Interviewer: The target is a DUF2591 domain-containing protein from Pseudomonas, possibly just one domain of it.

Target sequence: MSDRELLALAAKALDDPKLFANTTGGPWQYWIGFCEEMQCDVTRLWNPLEDDGDALRLANSVRLTIYHADLAVVVKHKQYSWEWLGEMVPEDGGDRNAAARRAIVRAAAEIGKSMQEKH

Starting minibinder: MDMKLYREAESLFNKAKYQFRISKNGYDFYKIATKADVAMIEYRNGEISTDEFAKELQILESAYEEVLNA

Predicted starting complex, target first:
Amino acid sequence: MSDRELLALAAKALDDPKLFANTTGGPWQYWIGFCEEMQCDVTRLWNPLEDDGDALRLANSVRLTIYHADLAVVVKHKQYSWEWLGEMVPEDGGDRNAAARRAIVRAAAEIGKSMQEKH
Amino acid sequence: MDMKLYREAESLFNKAKYQFRISKNGYDFYKIATKADVAMIEYRNGEISTDEFAKELQILESAYEEVLNA
Repeated sequence: MSDRELLALAAKALDDPKLFANTTGGPWQYWIGFCEEMQCDVTRLWNPLEDDGDALRLANSVRLTIYHADLAVVVKHKQYSWEWLGEMVPEDGGDRNAAARRAIVRAAAEIGKSMQEKH
Repeated sequence: MDMKLYREAESLFNKAKYQFRISKNGYDFYKIATKADVAMIEYRNGEISTDEFAKELQILESAYEEVLNA
């Protein structure tokens, strides 16, 4: 599954009307508000695979539990049972922040996929 | 907390971690090691009972032997 597909499913799980993408394959954005001085909408980029703040807000919004194991970041959820949802972190220099972001997005994407299948 | 059971979980974790490094089925051992690690965290935190921890450890011990003999 591509990163773009993961982000789309994670966005669906978040289910926030302020979160949107303008075109197929375009970047996801958050609507911040309307600036009266500039007479335009203000937005910011949203990418929880690359931005720690976006990842943390995503994890909190869908209420993920994050375990920092020796060799992985493992994500669980009270309502969803995943057989395995972890990202490897090598002992000798892995990027645990990137592993955590990816585990969070993968978990949110599974939730988003589950929401689609109800239809 | 049952320290004997906890030490058994540590032993499984360490041997699965070793097998992860040397076995051609390393990914399976990596998963076993990580599940043991998470189970130990859950048990330390009081999130699962001694009975739940023992059941998980038994499942992981069986999985370890299955992969080792595959």

How does this design sit?

Designer: Every structure and outcome here is computed, not measured. The binder's second helix lies across target strands and loops, meeting Tyr67, Val74, Trp84 and Met88. Its first helix reaches the target's Asp70, Leu71, Met88 and Glu91.

Interviewer: The first trial changes binder Glu42 to Tyr. The glutamate rests against target Tyr67 and forms a salt bridge with target Lys76. Can I order it without worrying about losing binding?

Designer: No, predicted binding drops sharply, and no reliable pose emerges. Tyrosine is bulkier and cannot supply the negative charge, either of which could matter. The starting design remains the current lead.

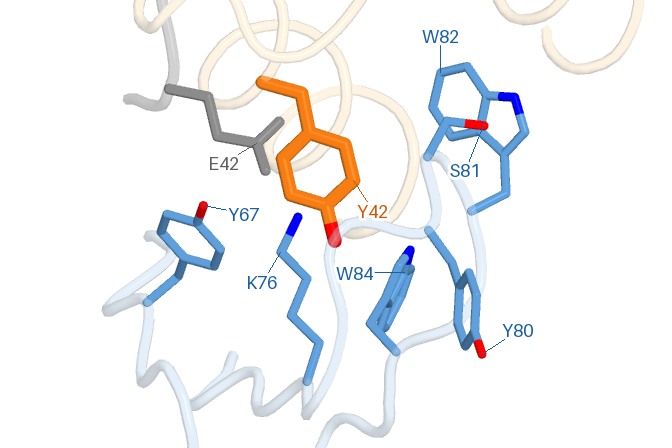
Glu42 to Tyr near Tyr67 and Lys76, with the old side chain gray, the new one orange and target residues blue. Here and below, any dashes link polar atoms that lie close in one sampled model; a bond that most other predictions lack is treated as absent in the text.

Interviewer: Next come Lys17 to Gln and Glu42 to Gln. Binder Lys17 pairs with target Asp70 and touches Leu71, while Glu42 pairs with target Lys76. Is binding increased, decreased or unchanged?

Designer: Greatly decreased, by prediction, with the binder's placement uncertain. Glutamine is polar but neutral, so losing the salt bridges is a plausible cause, though the mutations can't be judged separately.

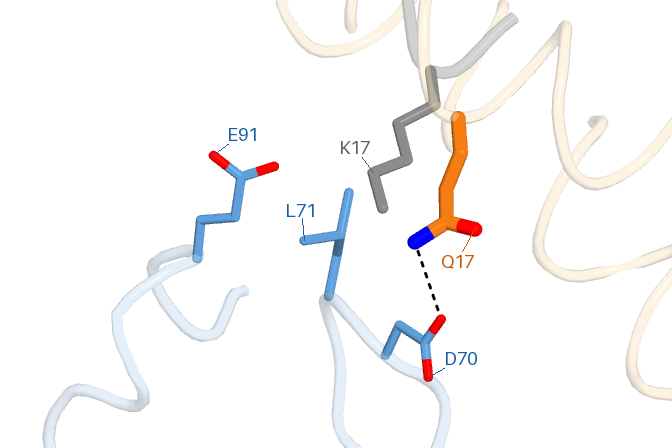
Lys17 to Gln, with target Asp70, Leu71 and Glu91.

Interviewer: Binder Phe13, in the first helix, leans on target Asp70. Would Phe13 to Tyr outcompete the current lead?

Designer: Yes, the prediction says it plausibly would, and it becomes the current lead. The added hydroxyl hydrogen-bonds to Asp70, whose carboxylate probably prefers that to a bare hydrophobic ring.

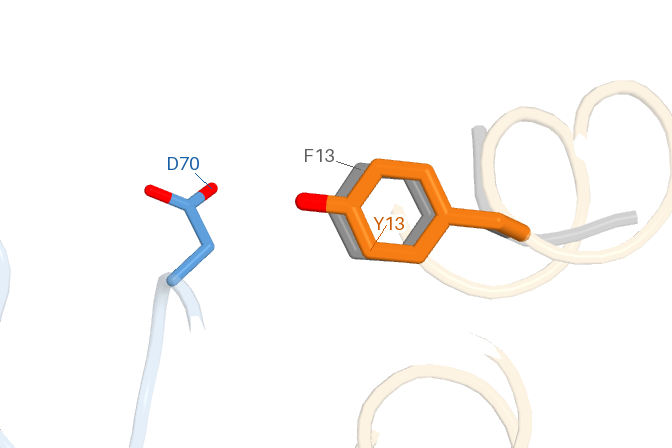
Phe13 to Tyr beside target Asp70.

Interviewer: In this lead, Glu42 hydrogen-bonds to target Tyr67 as well as pairing with Lys76. Can I safely order Glu42 to Ala?

Designer: No, expect much weaker binding; the complex no longer models convincingly. Since a small replacement fares as poorly as a large one, the missing carboxylate looks a likelier cause than crowding.

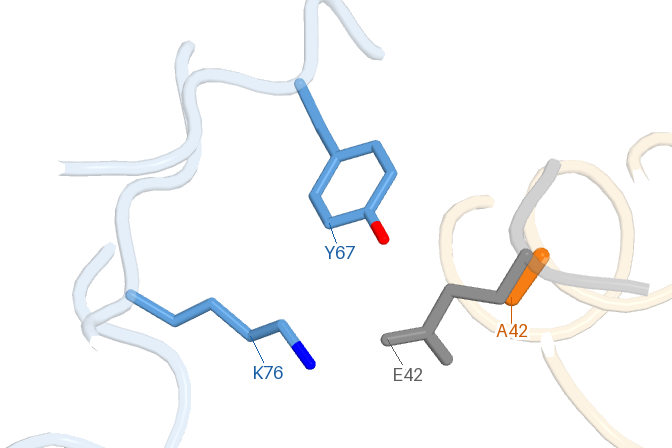
Glu42 to Ala, with target Tyr67 and Lys76.

Interviewer: Now Val38 to Trp with Glu47 to Phe. The valine sits against target Tyr67 and Val74, and the glutamate hydrogen-bonds to Tyr67 from a binder loop. How would you classify the effect?

Designer: A large predicted decrease, without a trustworthy pose. Tryptophan may overfill the valine's space, and phenylalanine cannot make that hydrogen bond. Either could be responsible.

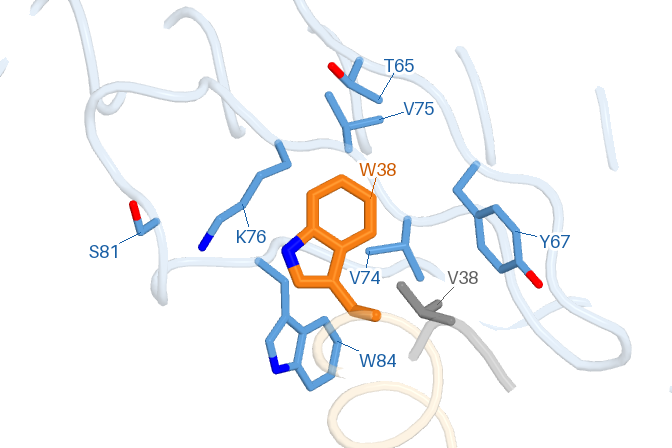
Val38 to Trp among target Tyr67, Val74, Lys76 and Trp84.

Interviewer: Binder Thr34, in the second helix, touches target Trp84. Would Thr34 to Tyr beat the current lead?

Designer: No, it is predicted to lose badly, and it finds no dependable placement. The helix probably lies too close to the target here to admit an aromatic ring.

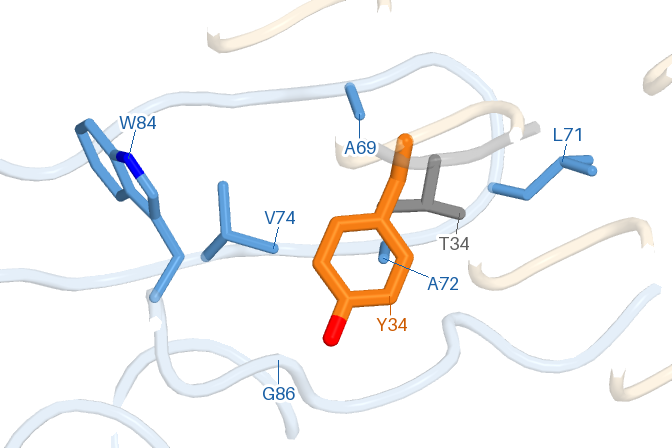
Thr34 to Tyr, with target Ala69, Ala72, Val74 and Trp84.

Interviewer: Consider Tyr30 to Trp with Gln58 to Glu. Tyr30 contacts target Leu71, Trp84 and Met88, hydrogen-bonding to the backbones of Leu71 and Met88. Gln58, in the third helix, has no lasting target contact. Can I order this without losing binding?

Designer: Yes, predicted binding holds steady, so the current lead stays. Trp30 keeps the Leu71 hydrogen bond, loses the Met88 one and spreads onto target Ala72, Gly86 and Glu87. Glu58 stays unengaged. Elsewhere, binder Arg21 pairs with target Glu91 and binder Thr34 meets Ala72, but binder Tyr27 leaves Met88. Gains and losses may cancel.

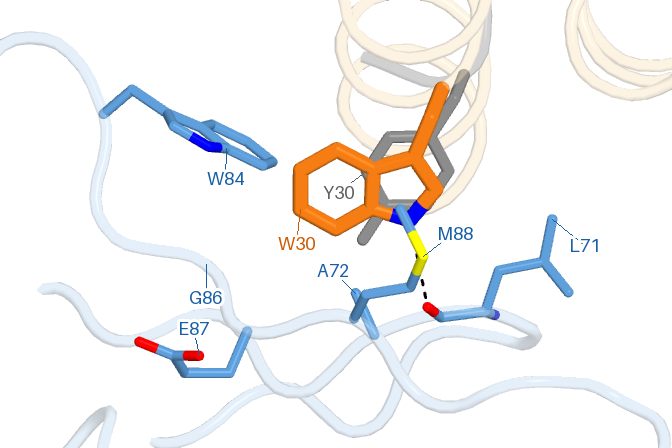
Tyr30 to Trp, with target Leu71, Ala72, Trp84 and Met88.

Interviewer: What about Tyr30 to Phe, which removes the hydroxyl behind those backbone hydrogen bonds? Increased, decreased or unchanged?

Designer: Increased, in the prediction, making this the current lead. Phe30 nestles among target Leu71, Ala72, Trp84 and Met88. That patch is largely hydrophobic, so the hydrogen bonds may not have repaid the cost of taking a polar group out of water.

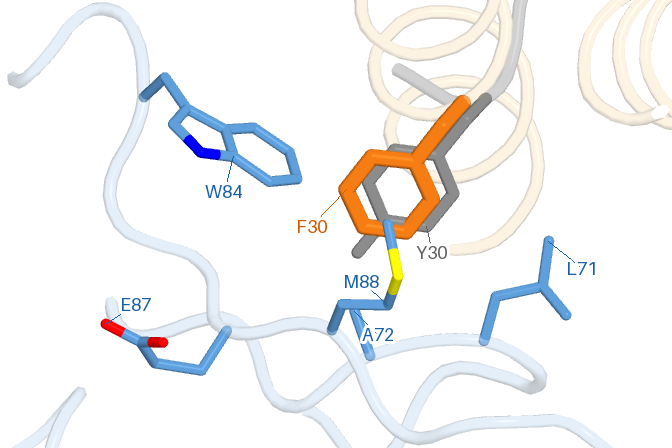
Tyr30 to Phe among target Leu71, Ala72, Trp84 and Met88.

Interviewer: Binder Asn14, in the first helix, makes no regular contact with the target. Would Asn14 to Lys outcompete the current lead?

Designer: Plausibly not; they look evenly matched in the models. The lysine finds no steady partner either, which likely explains it. We keep Asn14.

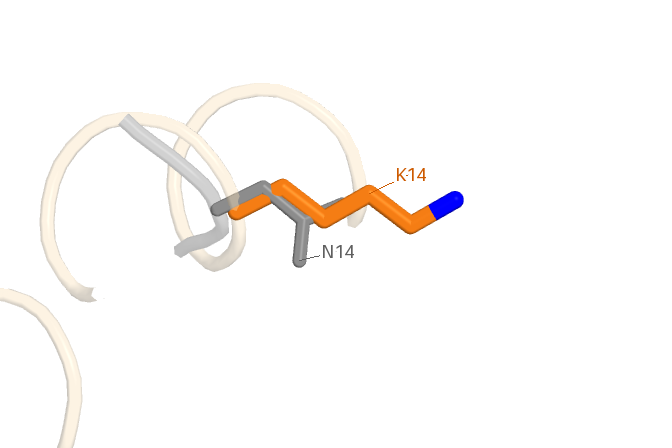
Asn14 to Lys, with no target residue close enough to draw.

Interviewer: The next trial combines Lys31 to His and Ile41 to Ala. Lys31 lies against target Trp84, and Ile41 against target Tyr67. Can I order it without worry?

Designer: No, computed binding falls steeply, and the pose is unresolved. Alanine would cover less of Tyr67, while histidine lacks lysine's flexible carbon chain to lay along Trp84. Their shares of the loss are unknown.

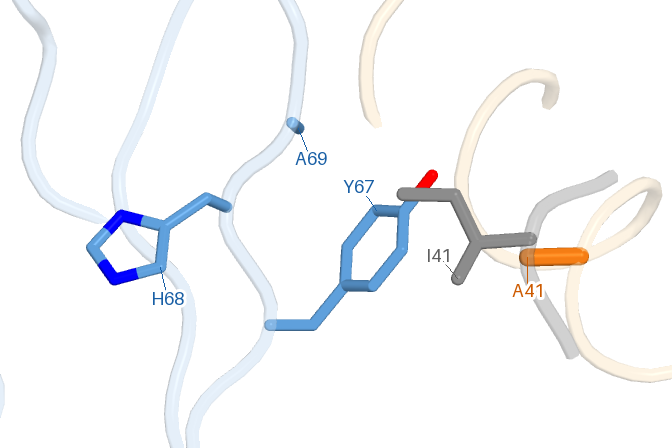
Ile41 to Ala, with target Tyr67, His68 and Ala69.

Interviewer: Then Lys17 to Glu with Val38 to Thr. Lys17 now bridges to target Asp70 and Glu91, and Val38 meets target Tyr67 and Val74. Which way does binding go?

Designer: It is predicted to decrease greatly, with no credible complex. Glutamate would face like charges, and threonine brings a hydroxyl into a hydrophobic contact. Both are reasonable suspects.

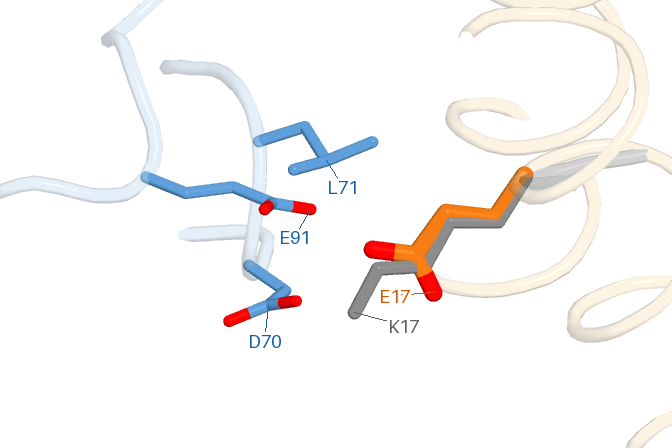
Lys17 to Glu laid onto the earlier design's pose, with target Asp70, Leu71 and Glu91.

Interviewer: Take Asn25 to Tyr, in a binder loop with no steady target contact, plus Phe30 to Tyr, in the patch around target Leu71 and Trp84. Would that outcompete the current lead?

Designer: No, it is predicted to lose. Tyr25 gains no lasting contact, and Tyr30 regains the Leu71 backbone hydrogen bond but leaves Ala72. Binder Lys17 loses its bridge to target Asp70, binder Asp37 sits near that same negative charge, and binder Phe20 slips off target Met88. This fits the earlier preference for Phe30, although Tyr25 could contribute.

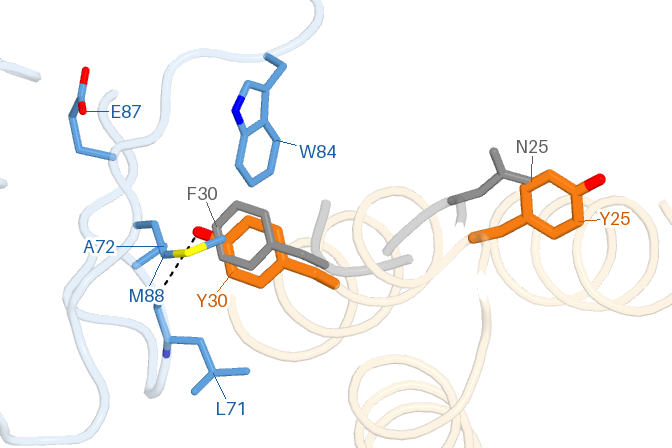
Phe30 to Tyr and Asn25 to Tyr, with target Leu71, Ala72, Trp84 and Met88.

Interviewer: Now Tyr13 to Glu with Thr34 to Ser. Tyr13 hydrogen-bonds to target Asp70, and Thr34 touches target Trp84. Can I order this pair without losing binding?

Designer: Yes, predicted binding improves, and both carry forward into the current lead. Glu13 only grazes Asp70, Ser34 still meets Trp84, and binder Lys17 now rests against Asp70. Serine may ease a tight fit, but the contacts don't clearly explain the gain, and neither mutation can take the credit alone. The Tyr13 hydrogen bond appears dispensable.

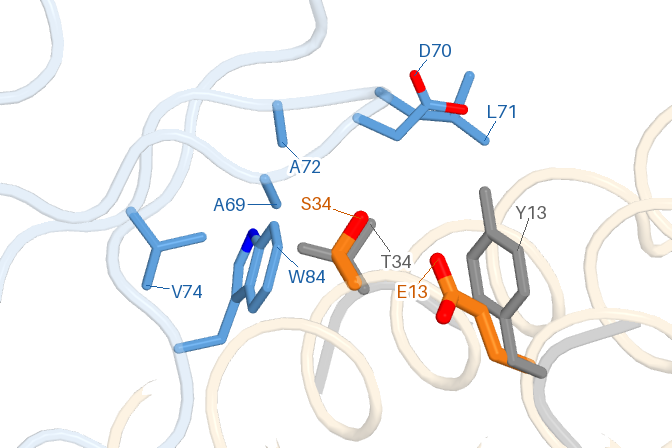
Thr34 to Ser and Tyr13 to Glu, with target Asp70, Ala72 and Trp84.

Interviewer: How would you classify Ser34 to Thr with Val38 to Phe? The serine contacts target Trp84, and the valine target Tyr67 and Val74.

Designer: A steep decrease in predicted binding, leaving no well-defined pose. Earlier leads accommodate Thr34, so I suspect the bulky Phe38 more, though this trial doesn't isolate it.

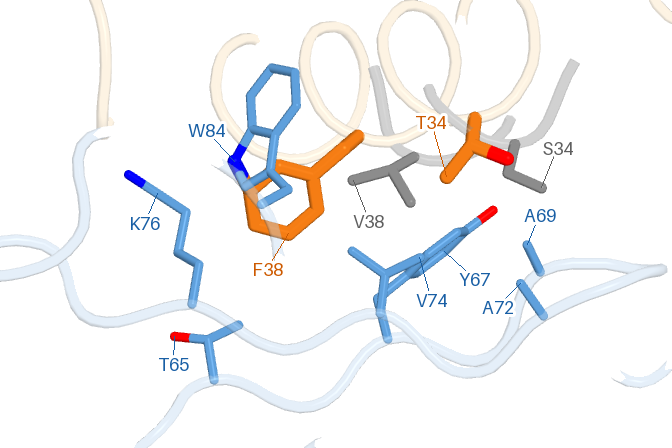
Val38 to Phe and Ser34 to Thr, with target Tyr67, Val74 and Trp84.

Interviewer: Binder Glu47 lies against target Tyr67 and hydrogen-bonds to it. Would Glu47 to Asp win against the current lead?

Designer: Probably not; the predictions put them about level, so Glu47 stays. The shorter aspartate hardly reaches Tyr67, suggesting that this loop contact contributes little.

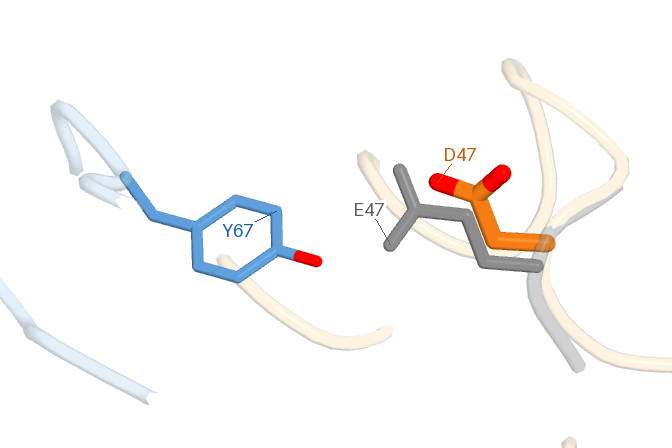
Glu47 to Asp beside target Tyr67.

Interviewer: Binder Phe20, in the first helix, covers target Leu71 and Met88. Is Phe20 to Tyr safe to order?

Designer: Yes, modelled binding holds steady, and the current lead is unchanged. Tyr20 keeps the same partners, so the ring is probably what matters. Binder Arg21 gains a salt bridge to target Glu91, while binder Glu42 loses its hydrogen bond to target Tyr67.

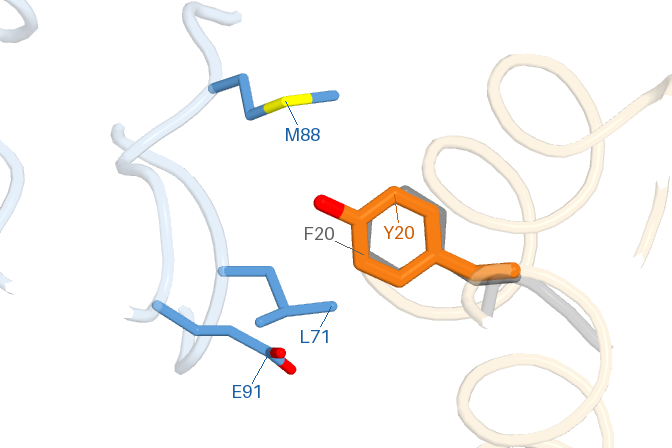
Phe20 to Tyr, with target Leu71, Met88 and Glu91.

Interviewer: Consider Lys31 to Asn with Asp37 to Trp. Lys31 runs along target Trp84; Asp37 touches target Ala69 and hydrogen-bonds to the backbone of target Asp70. Increased, decreased or unchanged?

Designer: Decreased by a wide margin in the prediction, which cannot place the binder reliably. Tryptophan could crowd the target loop and break that hydrogen bond, while the shorter asparagine may cover less of Trp84. The effects can't be separated.

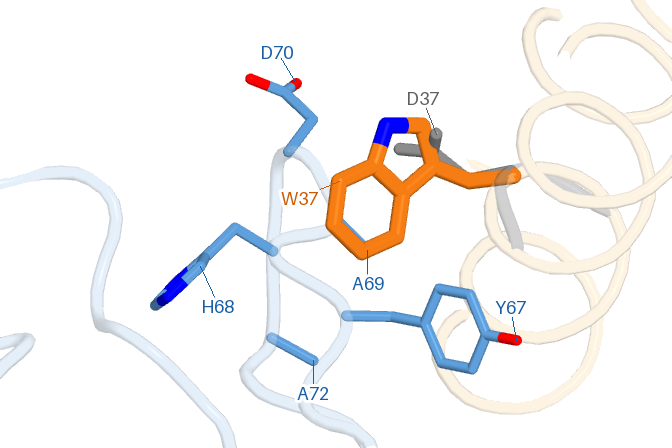
Asp37 to Trp laid onto the earlier design's pose, with target Tyr67, Ala69 and Asp70.

Interviewer: Which design comes out best overall?

Designer: The one carrying Phe13 to Glu, Tyr30 to Phe and Thr34 to Ser. It is predicted to bind far better than the start, with a confidently modelled interface.

Final sequence: MDMKLYREAESLENKAKYQFRISKNGYDFFKIASKADVAMIEYRNGEISTDEFAKELQILESAYEEVLNA

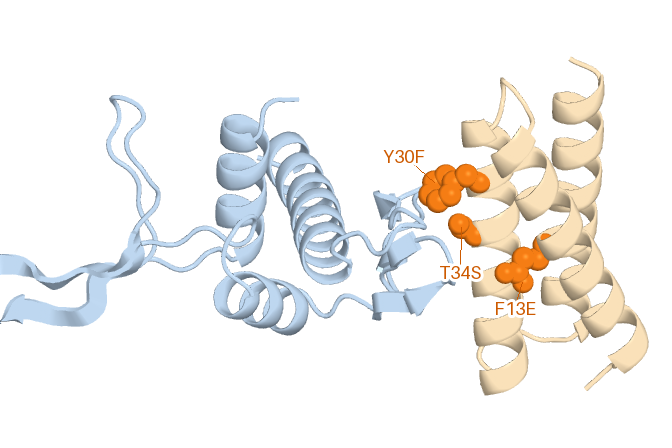
The final complex, with the target pale blue, the binder pale orange and side chains that differ from the start as orange spheres.

Interviewer: So what does this target want from a binder?

Designer: The predictions favor aromatic rings over its hydrophobic patch: binder Phe30 against target Leu71, Ala72, Trp84 and Met88, with Phe or Tyr at binder position 20 and Tyr27 alongside. They favor a small residue at binder position 34, and aliphatic Val38 and Ile41 against target Tyr67. Binder Lys31 and Lys35 lie along target Trp84, with Lys35 also pairing with Glu83.

They also favor complementary polar groups: binder Glu42 facing target Lys76, binder Lys17 facing target Asp70, and binder Asp37 at the Asp70 backbone. The evidence is strongest for Glu42, since Lys17, Lys31, Asp37, Val38 and Ile41 change only in paired mutations. Binder positions 13, 14 and 47 look more forgiving.

The predictions argue against removing the charge at binder position 42, a hydroxyl on the ring at 30, and bulky rings at 34 or, less certainly, at 37 and 38.